# Shaping a minibinder to a thioesterase surface

The surface this binder covers is a patchwork of short helices and loops, with aromatic and aliphatic side chains lying among polar and charged ones. It belongs to a thioesterase domain-containing protein from Orbaceae. The binder has 72 residues and two main helices.

Target sequence: MLKAKPTIFLFPFAGGNSSSYSVISNQLSCTYTVVATELPGRGSLSRYKPLEDIDSLVDYLFNTVIKPKITDEKYFLYGHSMGGLIAYLLAYKISATSIQLPKHIIISGKSHPSCKTKSPLANLDSDIFWQEITKMGGTPNNLLLHQQLKDYFEPILRQDFKLIEKYNFIKPQKRLKVPMTIMYGEQDNMSLESIYRWQEENEEKINFIGMRGSHFFIFENVKRVTDYLISIA

Starting binder: MKKFTEEELDKLMKSAKEMKEEALERYNRFRENSDDDDDDEEGFAEFLNGQFFKPLIDNFEDLREEVEEEEE

Predicted complex (target, then binder):
């Protein structure tokens, strides 16, 4: 008789879709029921209009993904970058309901939500936009040679950066009381102060894990990331 | 809402397959020359790029089938 697996919900980073974590999620499937979320306006939901702000996106995901898939088993929220902000905001939305809290929230590659974007990307001219995207990493360098794929990803990326850049952090009245982990790339362009400030948002001591790599260090450290996620199941 | 034509999907799939093959070629070349952990990380990154494009190709194929059914 097989025991039910806990569920892990994955939330995509800017420009990502439900398949963006596949190498990580494939390693998790023996331990977790993996729910790789899709956002309106990309992937299998390409025909739907993207949502215009983070709060609307969080409401959408809560009602269409979280609520219908929560069981009596424990569950986990994970996201990288934009997906990490989504996971945090979902945890807060859940905490304001009678629904079971997640057993653990894992965020990678995201500084504290009060940290503003210094150089907004969403409205740059296309050539400058792609120069900045390439500097961040996470897209193959040769993508720039494939115009059809650039045309596919550019509106998705611009909309995602618009969501992030429009977001205004409002300090919540109560801090979360849920186990929480922040993973970060040691060569990412974020200060340790901005990363450790996450502790302000949780009553419990947050587990901070630094790894070698830049913004997309999770794909350079797949085994370490997946071993950790399996260890806390 | 963006609704793709069959021609647009064929071009997207062709581009994604080319990028997948390019990533696989770089991964294989990298593995042939690799002899330590740093080399393994870069080779694995190229493998991940290939894995990214396979689900994208599958998604475009699904969308193409939907367009074909609508036009029958």

Every structure and outcome here is computed, and none has been confirmed by experiment. Each round changes the binder and compares it with the baseline, the best design up to that point.

## Round 1: E22N + F44Q + N59Y

What follows from two new amides and a tyrosine? Predicted affinity falls. In the baseline, binder Glu22 hydrogen bonds to the target's Asn142 and His146, while binder Phe44 and Asn59 rest against target Val222 and Gly43, respectively. The variant cannot be placed reliably. Losing a charged acceptor or a hydrophobic ring could each contribute.

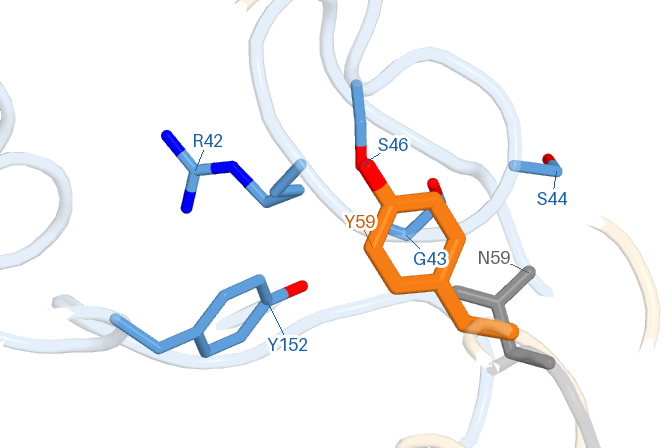
N59Y laid onto the earlier pose near target Gly43 and Tyr152, with the old side chain gray, the new one orange and target residues blue. Throughout, dashed lines are the polar contacts of just the one model drawn; the text follows the consensus of the predictions, so the two can differ.

## Round 2: F4Y + A16Q + F53V

How does the binder fare with two phenylalanines and an alanine replaced? It is predicted to bind far worse, and its position becomes uncertain. Binder Phe4 lies against target Tyr152 in the baseline, Ala16 grazes target Leu149, and Phe53 covers target Pro140. Valine may be too small to provide that cover, although the three changes cannot be separated.

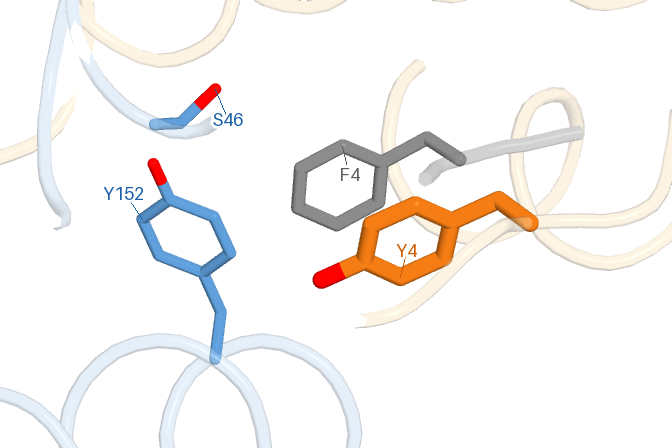
F4Y beside target Ser46 and Tyr152.

## Round 3: E22Q + L63I

What do two conservative substitutions do? They are predicted to be damaging, and no dependable pose emerges. Glutamine removes the charge from binder Glu22, possibly weakening its hydrogen bonds to target Asn142 and His146. Binder Leu63 only brushes target Ser46 and Arg47, but isoleucine is less suited to a helix and may share responsibility.

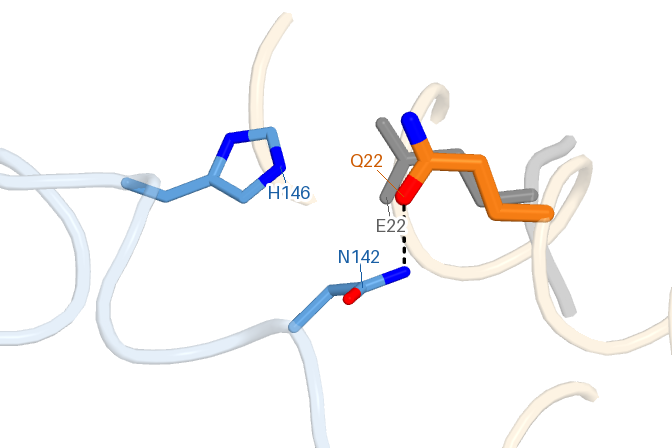
E22Q beside target Asn142 and His146.

## Round 4: D38Q + N49L + L56M

How does one loop change combine with two in the second helix? The result is a poorer predicted binder. In the baseline, binder Asp38 has no lasting contact, Asn49 meets target Pro140, and Leu56 meets target Phe153. Both helix replacements look reasonable for nonpolar partners, and without a reliable pose the loss remains unexplained.

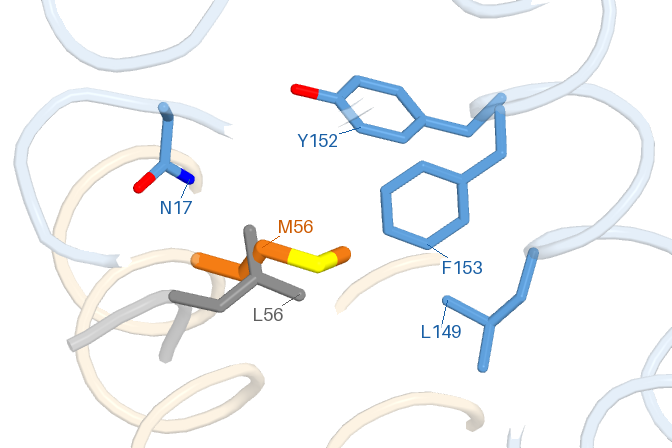
L56M among target Leu149, Tyr152 and Phe153.

## Round 5: M1F + F53W

What happens with larger side chains at positions 1 and 53? Predicted affinity rises, and both changes enter the baseline. Binder Met1 only skims the target's Arg47 to Lys49, whereas Phe1 settles on target Pro50. Binder Trp53 keeps the contact with target Pro140 and adds Leu143, Leu149 and Phe153, suggesting that the broader ring fills this hydrophobic patch more completely. Target His146 also switches its hydrogen bond from binder Glu22 to Ser15.

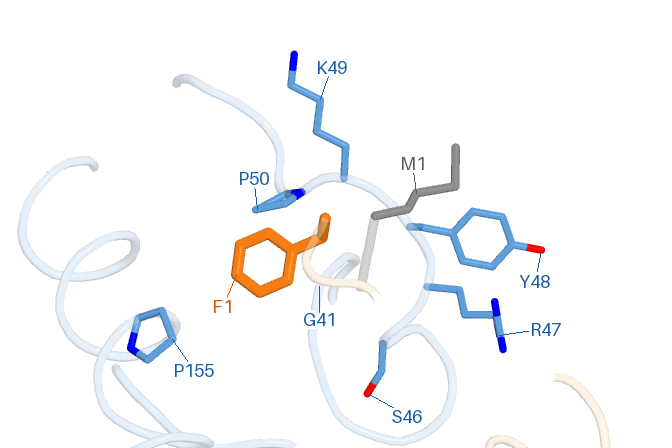
M1F near target Arg47, Pro50 and Pro155.

## Round 6: S15T + K54H

How do threonine and histidine compare with serine and lysine? Predicted affinity decreases. Binder Thr15 still touches target His146 and Leu149, but hydrogen bonds to Gln148 instead of His146. Position 54 has no stable contact either way. The binder shifts, and its first helix loses packing at Lys11, Glu18 and Met19, perhaps to accommodate the extra methyl group.

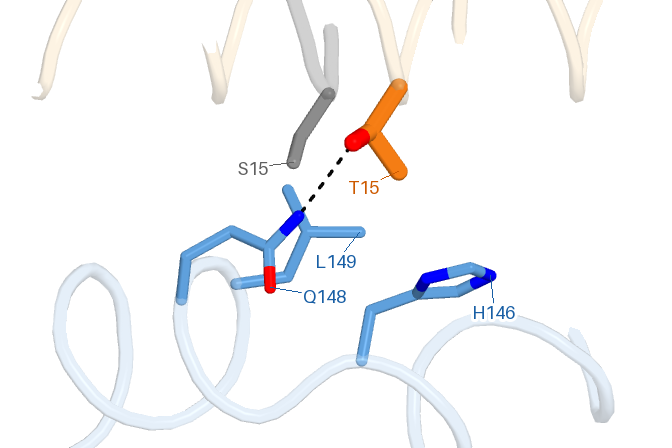
S15T beside target His146, Gln148 and Leu149.

## Round 7: L12P + E46S + E66V

What comes of replacing a leucine and two glutamates? Predicted affinity falls sharply, leaving no trustworthy pose. Binder Leu12 normally nestles against target Gln148, Leu149 and Tyr152, and proline probably disrupts both that packing and the helix. The changes also remove binder Glu46, which hydrogen bonds to target Asn141, and Glu66, which forms a salt bridge with target Arg47.

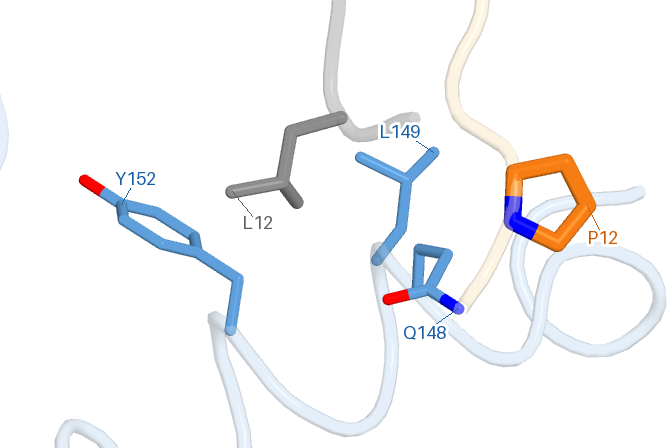
L12P laid onto the earlier pose beside target Gln148, Leu149 and Tyr152.

## Round 8: E41S + L48M + F60D

How does the second helix respond to serine, methionine and aspartate? The variant is a much poorer predicted binder, with no settled placement. In the baseline, binder Glu41 hardly reaches the target, Leu48 contacts target Val23, and Phe60 contacts target Tyr152. Aspartate is the likeliest culprit, since it puts a charge where two aromatic rings meet.

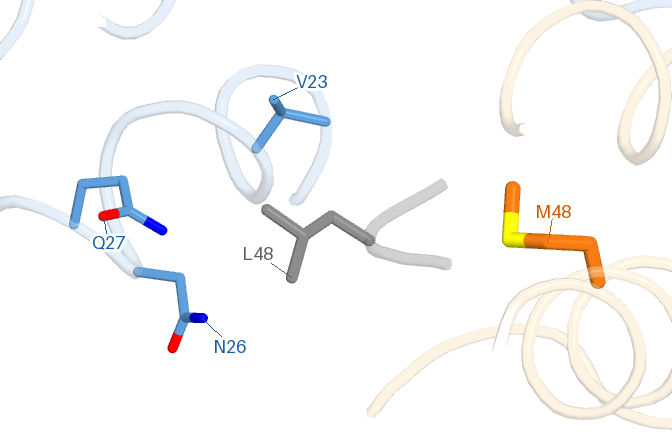
L48M laid onto the earlier pose near target Val23, Asn26 and Gln27.

## Round 9: K11Y + E18Y

What is the effect of two tyrosines in the first helix? The design is predicted to bind worse. Binder Tyr11 touches target Gln148 and Tyr18 touches target His146, just as the charged residues do in the baseline. The rings find no new partners, and the contacts alone do not account for the decline.

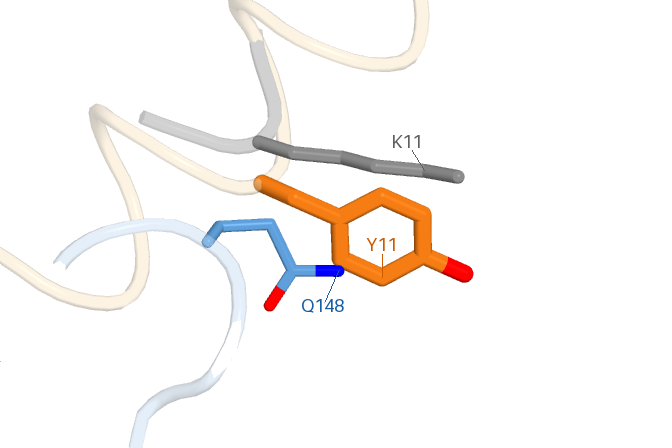
K11Y beside target Gln148.

## Round 10: L48M + P55A + E66V

What happens when methionine, alanine and valine enter the second helix together? The combination is predicted to be advantageous and becomes the baseline. The pose shifts, and binder position 48 moves from target Val23 to Phe216 and Phe219, rings that suit a flexible methionine. Binder Ala55 keeps proline's contact with target Ser19 and adds a backbone hydrogen bond to Asn17. Removing proline may also relax the helix.

Binder Val66 trades the salt bridge to target Arg47 for packing against Ser44. L48M and E66V both appear in earlier losing rounds, so a loss does not condemn every change involved.

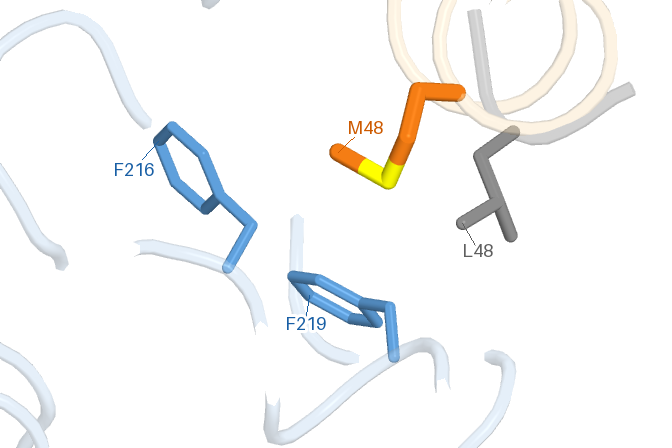
L48M beside target Phe216 and Phe219, with the old binder laid onto the new pose.

## Round 11: L12H + A16S

What do more polar residues at positions 12 and 16 bring? Predicted affinity decreases steeply, and the pose is unresolved. Binder Leu12 ordinarily sits against target Gln148, Leu149 and Tyr152, with Ala16 just reaching Leu149. Together with round 7, this suggests a need for a nonpolar, helix-friendly residue at 12, though neither round changes it alone.

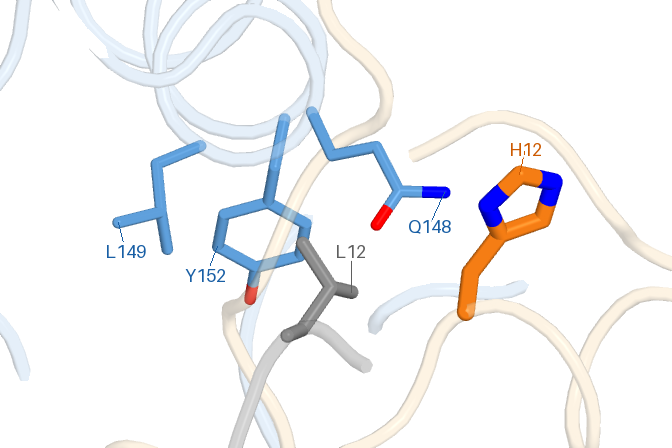
L12H laid onto the earlier pose beside target Gln148, Leu149 and Tyr152.

## Round 12: A16V + A55N

What if two alanines both grow? The variant is predicted to bind much worse. Binder Val16, like alanine, scarcely meets target Leu149. Binder Asn55 hydrogen bonds to target Ser19, but the backbone bond to Asn17 disappears. Binder Phe1 also loses its backbone bond with target Arg47, and Met48 leaves target Phe216. The added bulk may disturb how the helices sit.

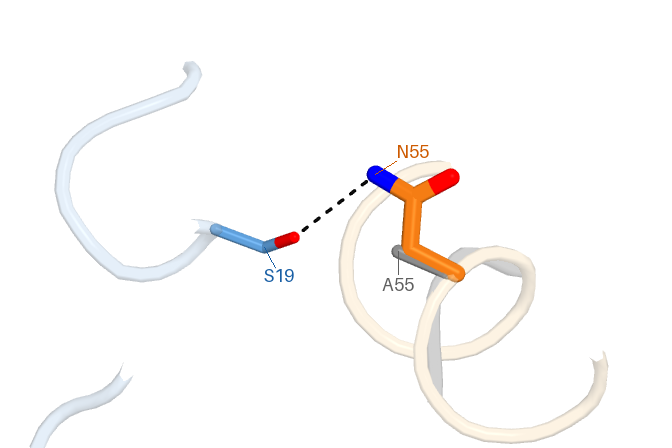
A55N beside target Ser19, with the old binder laid onto the new pose.

## Round 13: K2L + V66W

How do hydrophobic replacements near the two ends perform? Predicted affinity falls. Binder Lys2 makes only glancing contact, whereas Leu2 reaches target Tyr152 and Ile156 and forms a backbone bond with Ser46. Position 66 moves from target Ser44 to Arg47. However, the pose shifts, pulling binder Phe44 off target Phe219 and Glu220, and Met48 off Phe216. Those losses may outweigh the local gains.

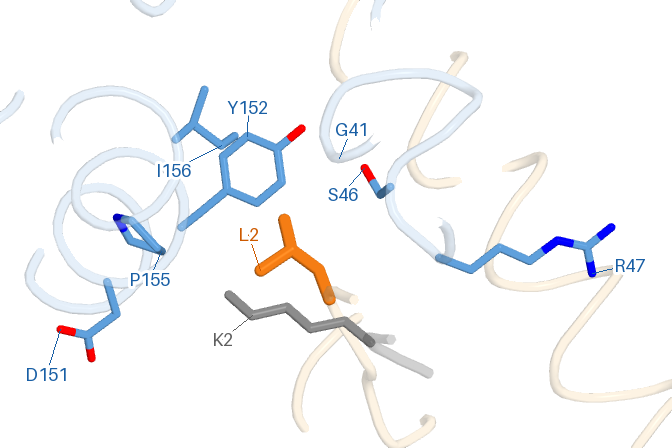
K2L near target Ser46, Tyr152 and Ile156.

## Round 14: F4Y + L63H

What do an added hydroxyl and a histidine contribute? Predicted affinity increases, and the pair is carried forward. Binder Tyr4 stays on target Tyr152 but no longer touches Ser46. Binder Leu63 lies against target Gly43 and Ser46, while His63 keeps Ser46 and both packs against and hydrogen bonds to Tyr152. A polar ring plausibly suits this meeting of serine and tyrosine. Binder Asp58 and Asn59 also gain hydrogen bonds, to target Ser19 and Tyr152 respectively.

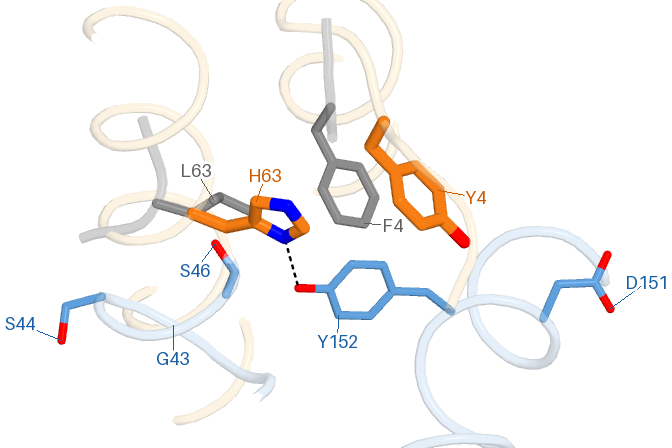
L63H and F4Y around target Ser46 and Tyr152.

## Round 15: M19N + A55Q

What happens with amides at positions 19 and 55? They are predicted to be severely damaging. Binder Asn19 all but loses methionine's contact with target His146. Gln55 gives up alanine's packing on target Ser19 and Ser20 to reach Tyr152 and Phe153, hydrogen bonding to Asn17 and Tyr152. The binder shifts, and its Phe1 and Tyr4 lose their packing. As in round 12, a larger amide at 55 may come at the expense of the overall fit.

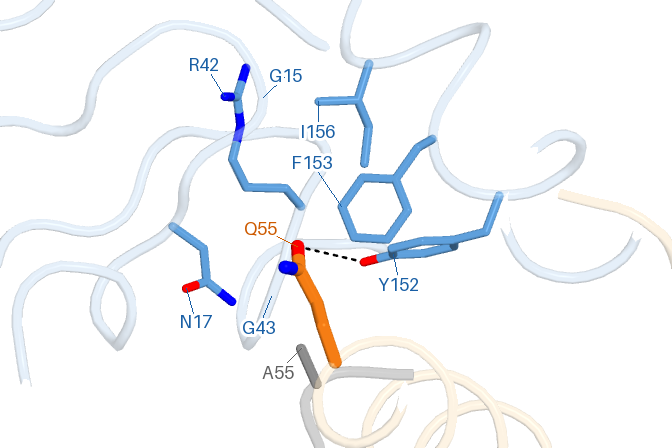
A55Q near target Asn17, Tyr152 and Phe153, with the old binder laid onto the new pose.

## Round 16: F44L + N49D

How do a smaller hydrophobe and an added charge affect the design? The pair is predicted to be tolerated, with little difference, so the baseline stands. Binder Leu44 loses phenylalanine's packing on target Phe219 and only grazes Glu220. Asp49 touches target Pro140 just as asparagine does. New contacts from binder Met19 and Asn59 may offset the losses.

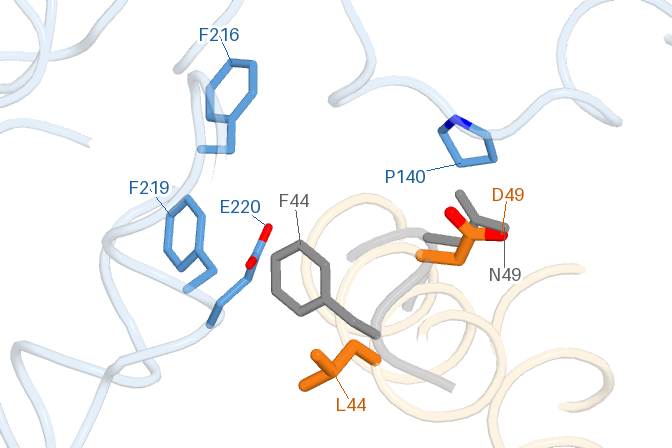
F44L and N49D near target Pro140, Phe219 and Glu220.

## Round 17: M19L + N59M + F60M

What results from a leucine and two methionines? This is a better predicted binder, and all three changes are kept. Binder Leu19 preserves the contact with target His146, and Met60 preserves those with Leu149 and Tyr152. Binder Met59 exchanges asparagine's hydrogen bonds to the target's Gly43 backbone and Tyr152 for packing against Asn17, Arg42 and Ile156. Binder Leu9 and Leu56 also gain target Tyr152 and Phe153, respectively. Closer packing probably explains the improvement, though no single change can claim it.

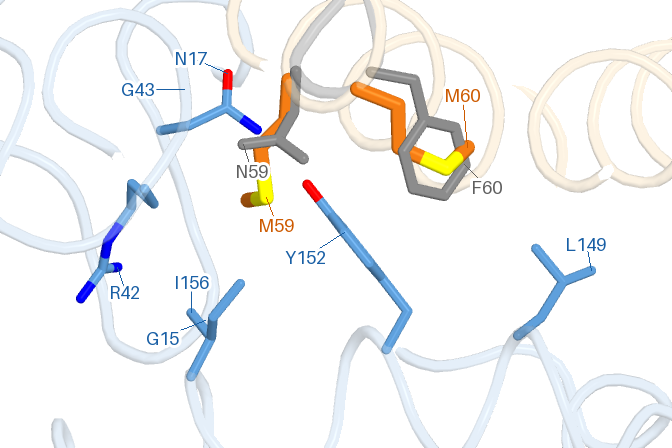
N59M and F60M among target Asn17, Arg42, Leu149, Tyr152 and Ile156.

## Round 18: E6V + Q51I

What do two branched hydrophobes do in place of polar residues? Predicted affinity holds roughly steady, and neither is adopted. Binder position 6 stays without a regular partner. Ile51 rests on target Val23 and Phe219, where glutamine only brushes Ser22 and Val23, yet the extra contact brings no clear benefit.

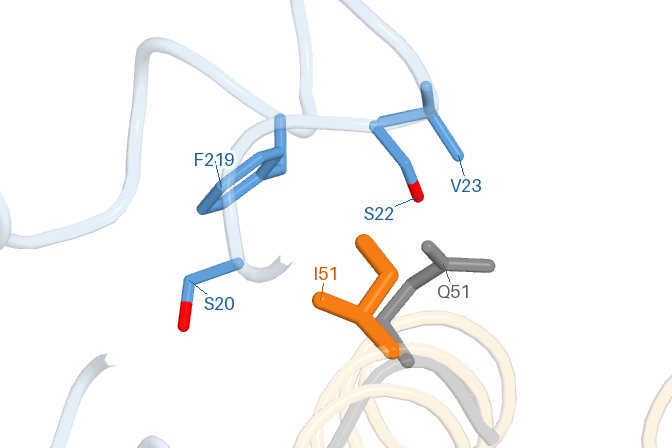
Q51I near target Ser22, Val23 and Phe219.

## The resulting design

The best design comes from round 17 and carries M1F + F4Y + M19L + L48M + F53W + P55A + N59M + F60M + L63H + E66V. It is predicted to bind far better than the start, with a confidently modelled interface.

Final binder: FKKYTEEELDKLMKSAKELKEEALERYNRFRENSDDDDDDEEGFAEFMNGQFWKALIDMMEDHREVVEEEEE

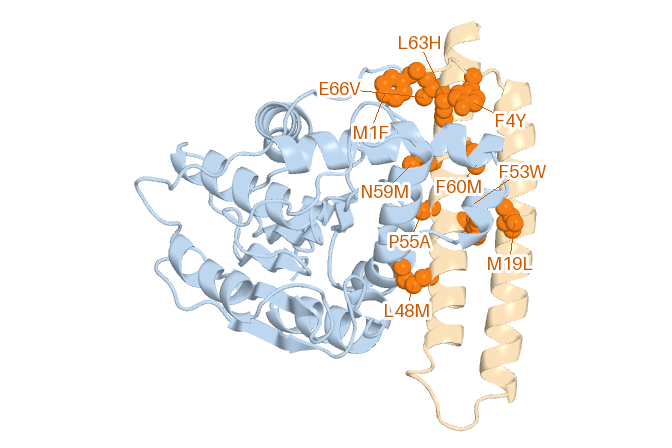
The final complex, with the target pale blue, the binder pale orange and side chains that differ from the start as orange spheres.

## What this target wants

The predictions favor broad hydrophobic cover of the target's Pro140, Leu143, Leu149, Tyr152 and Phe153. The binder supplies it with large rings at 52 and 53, leucines at 9, 12 and 56, and methionine at 60. Around this core, they favor binder methionines at 48, against target Phe216 and Phe219, and at 59, reaching target Ile156. Aromatic residues at binder positions 1 and 4 and a nonpolar residue at 19 extend the interface.

Along the target's polar loops, the favored binder residues are a small alanine at 55 near Asn17, aspartate at 58 bonding to Ser19, and histidine at 63 between Ser46 and Tyr152. The starting salt bridge to target Arg47 appears dispensable.

The predictions discourage proline or histidine at binder position 12, replacing Ala16, shrinking 53 to valine, amides at 55 and aspartate at 60. Each comes from a combined change, so these warnings are inferences. Above all, the predictions favor new contacts that leave the rest of the binder well seated.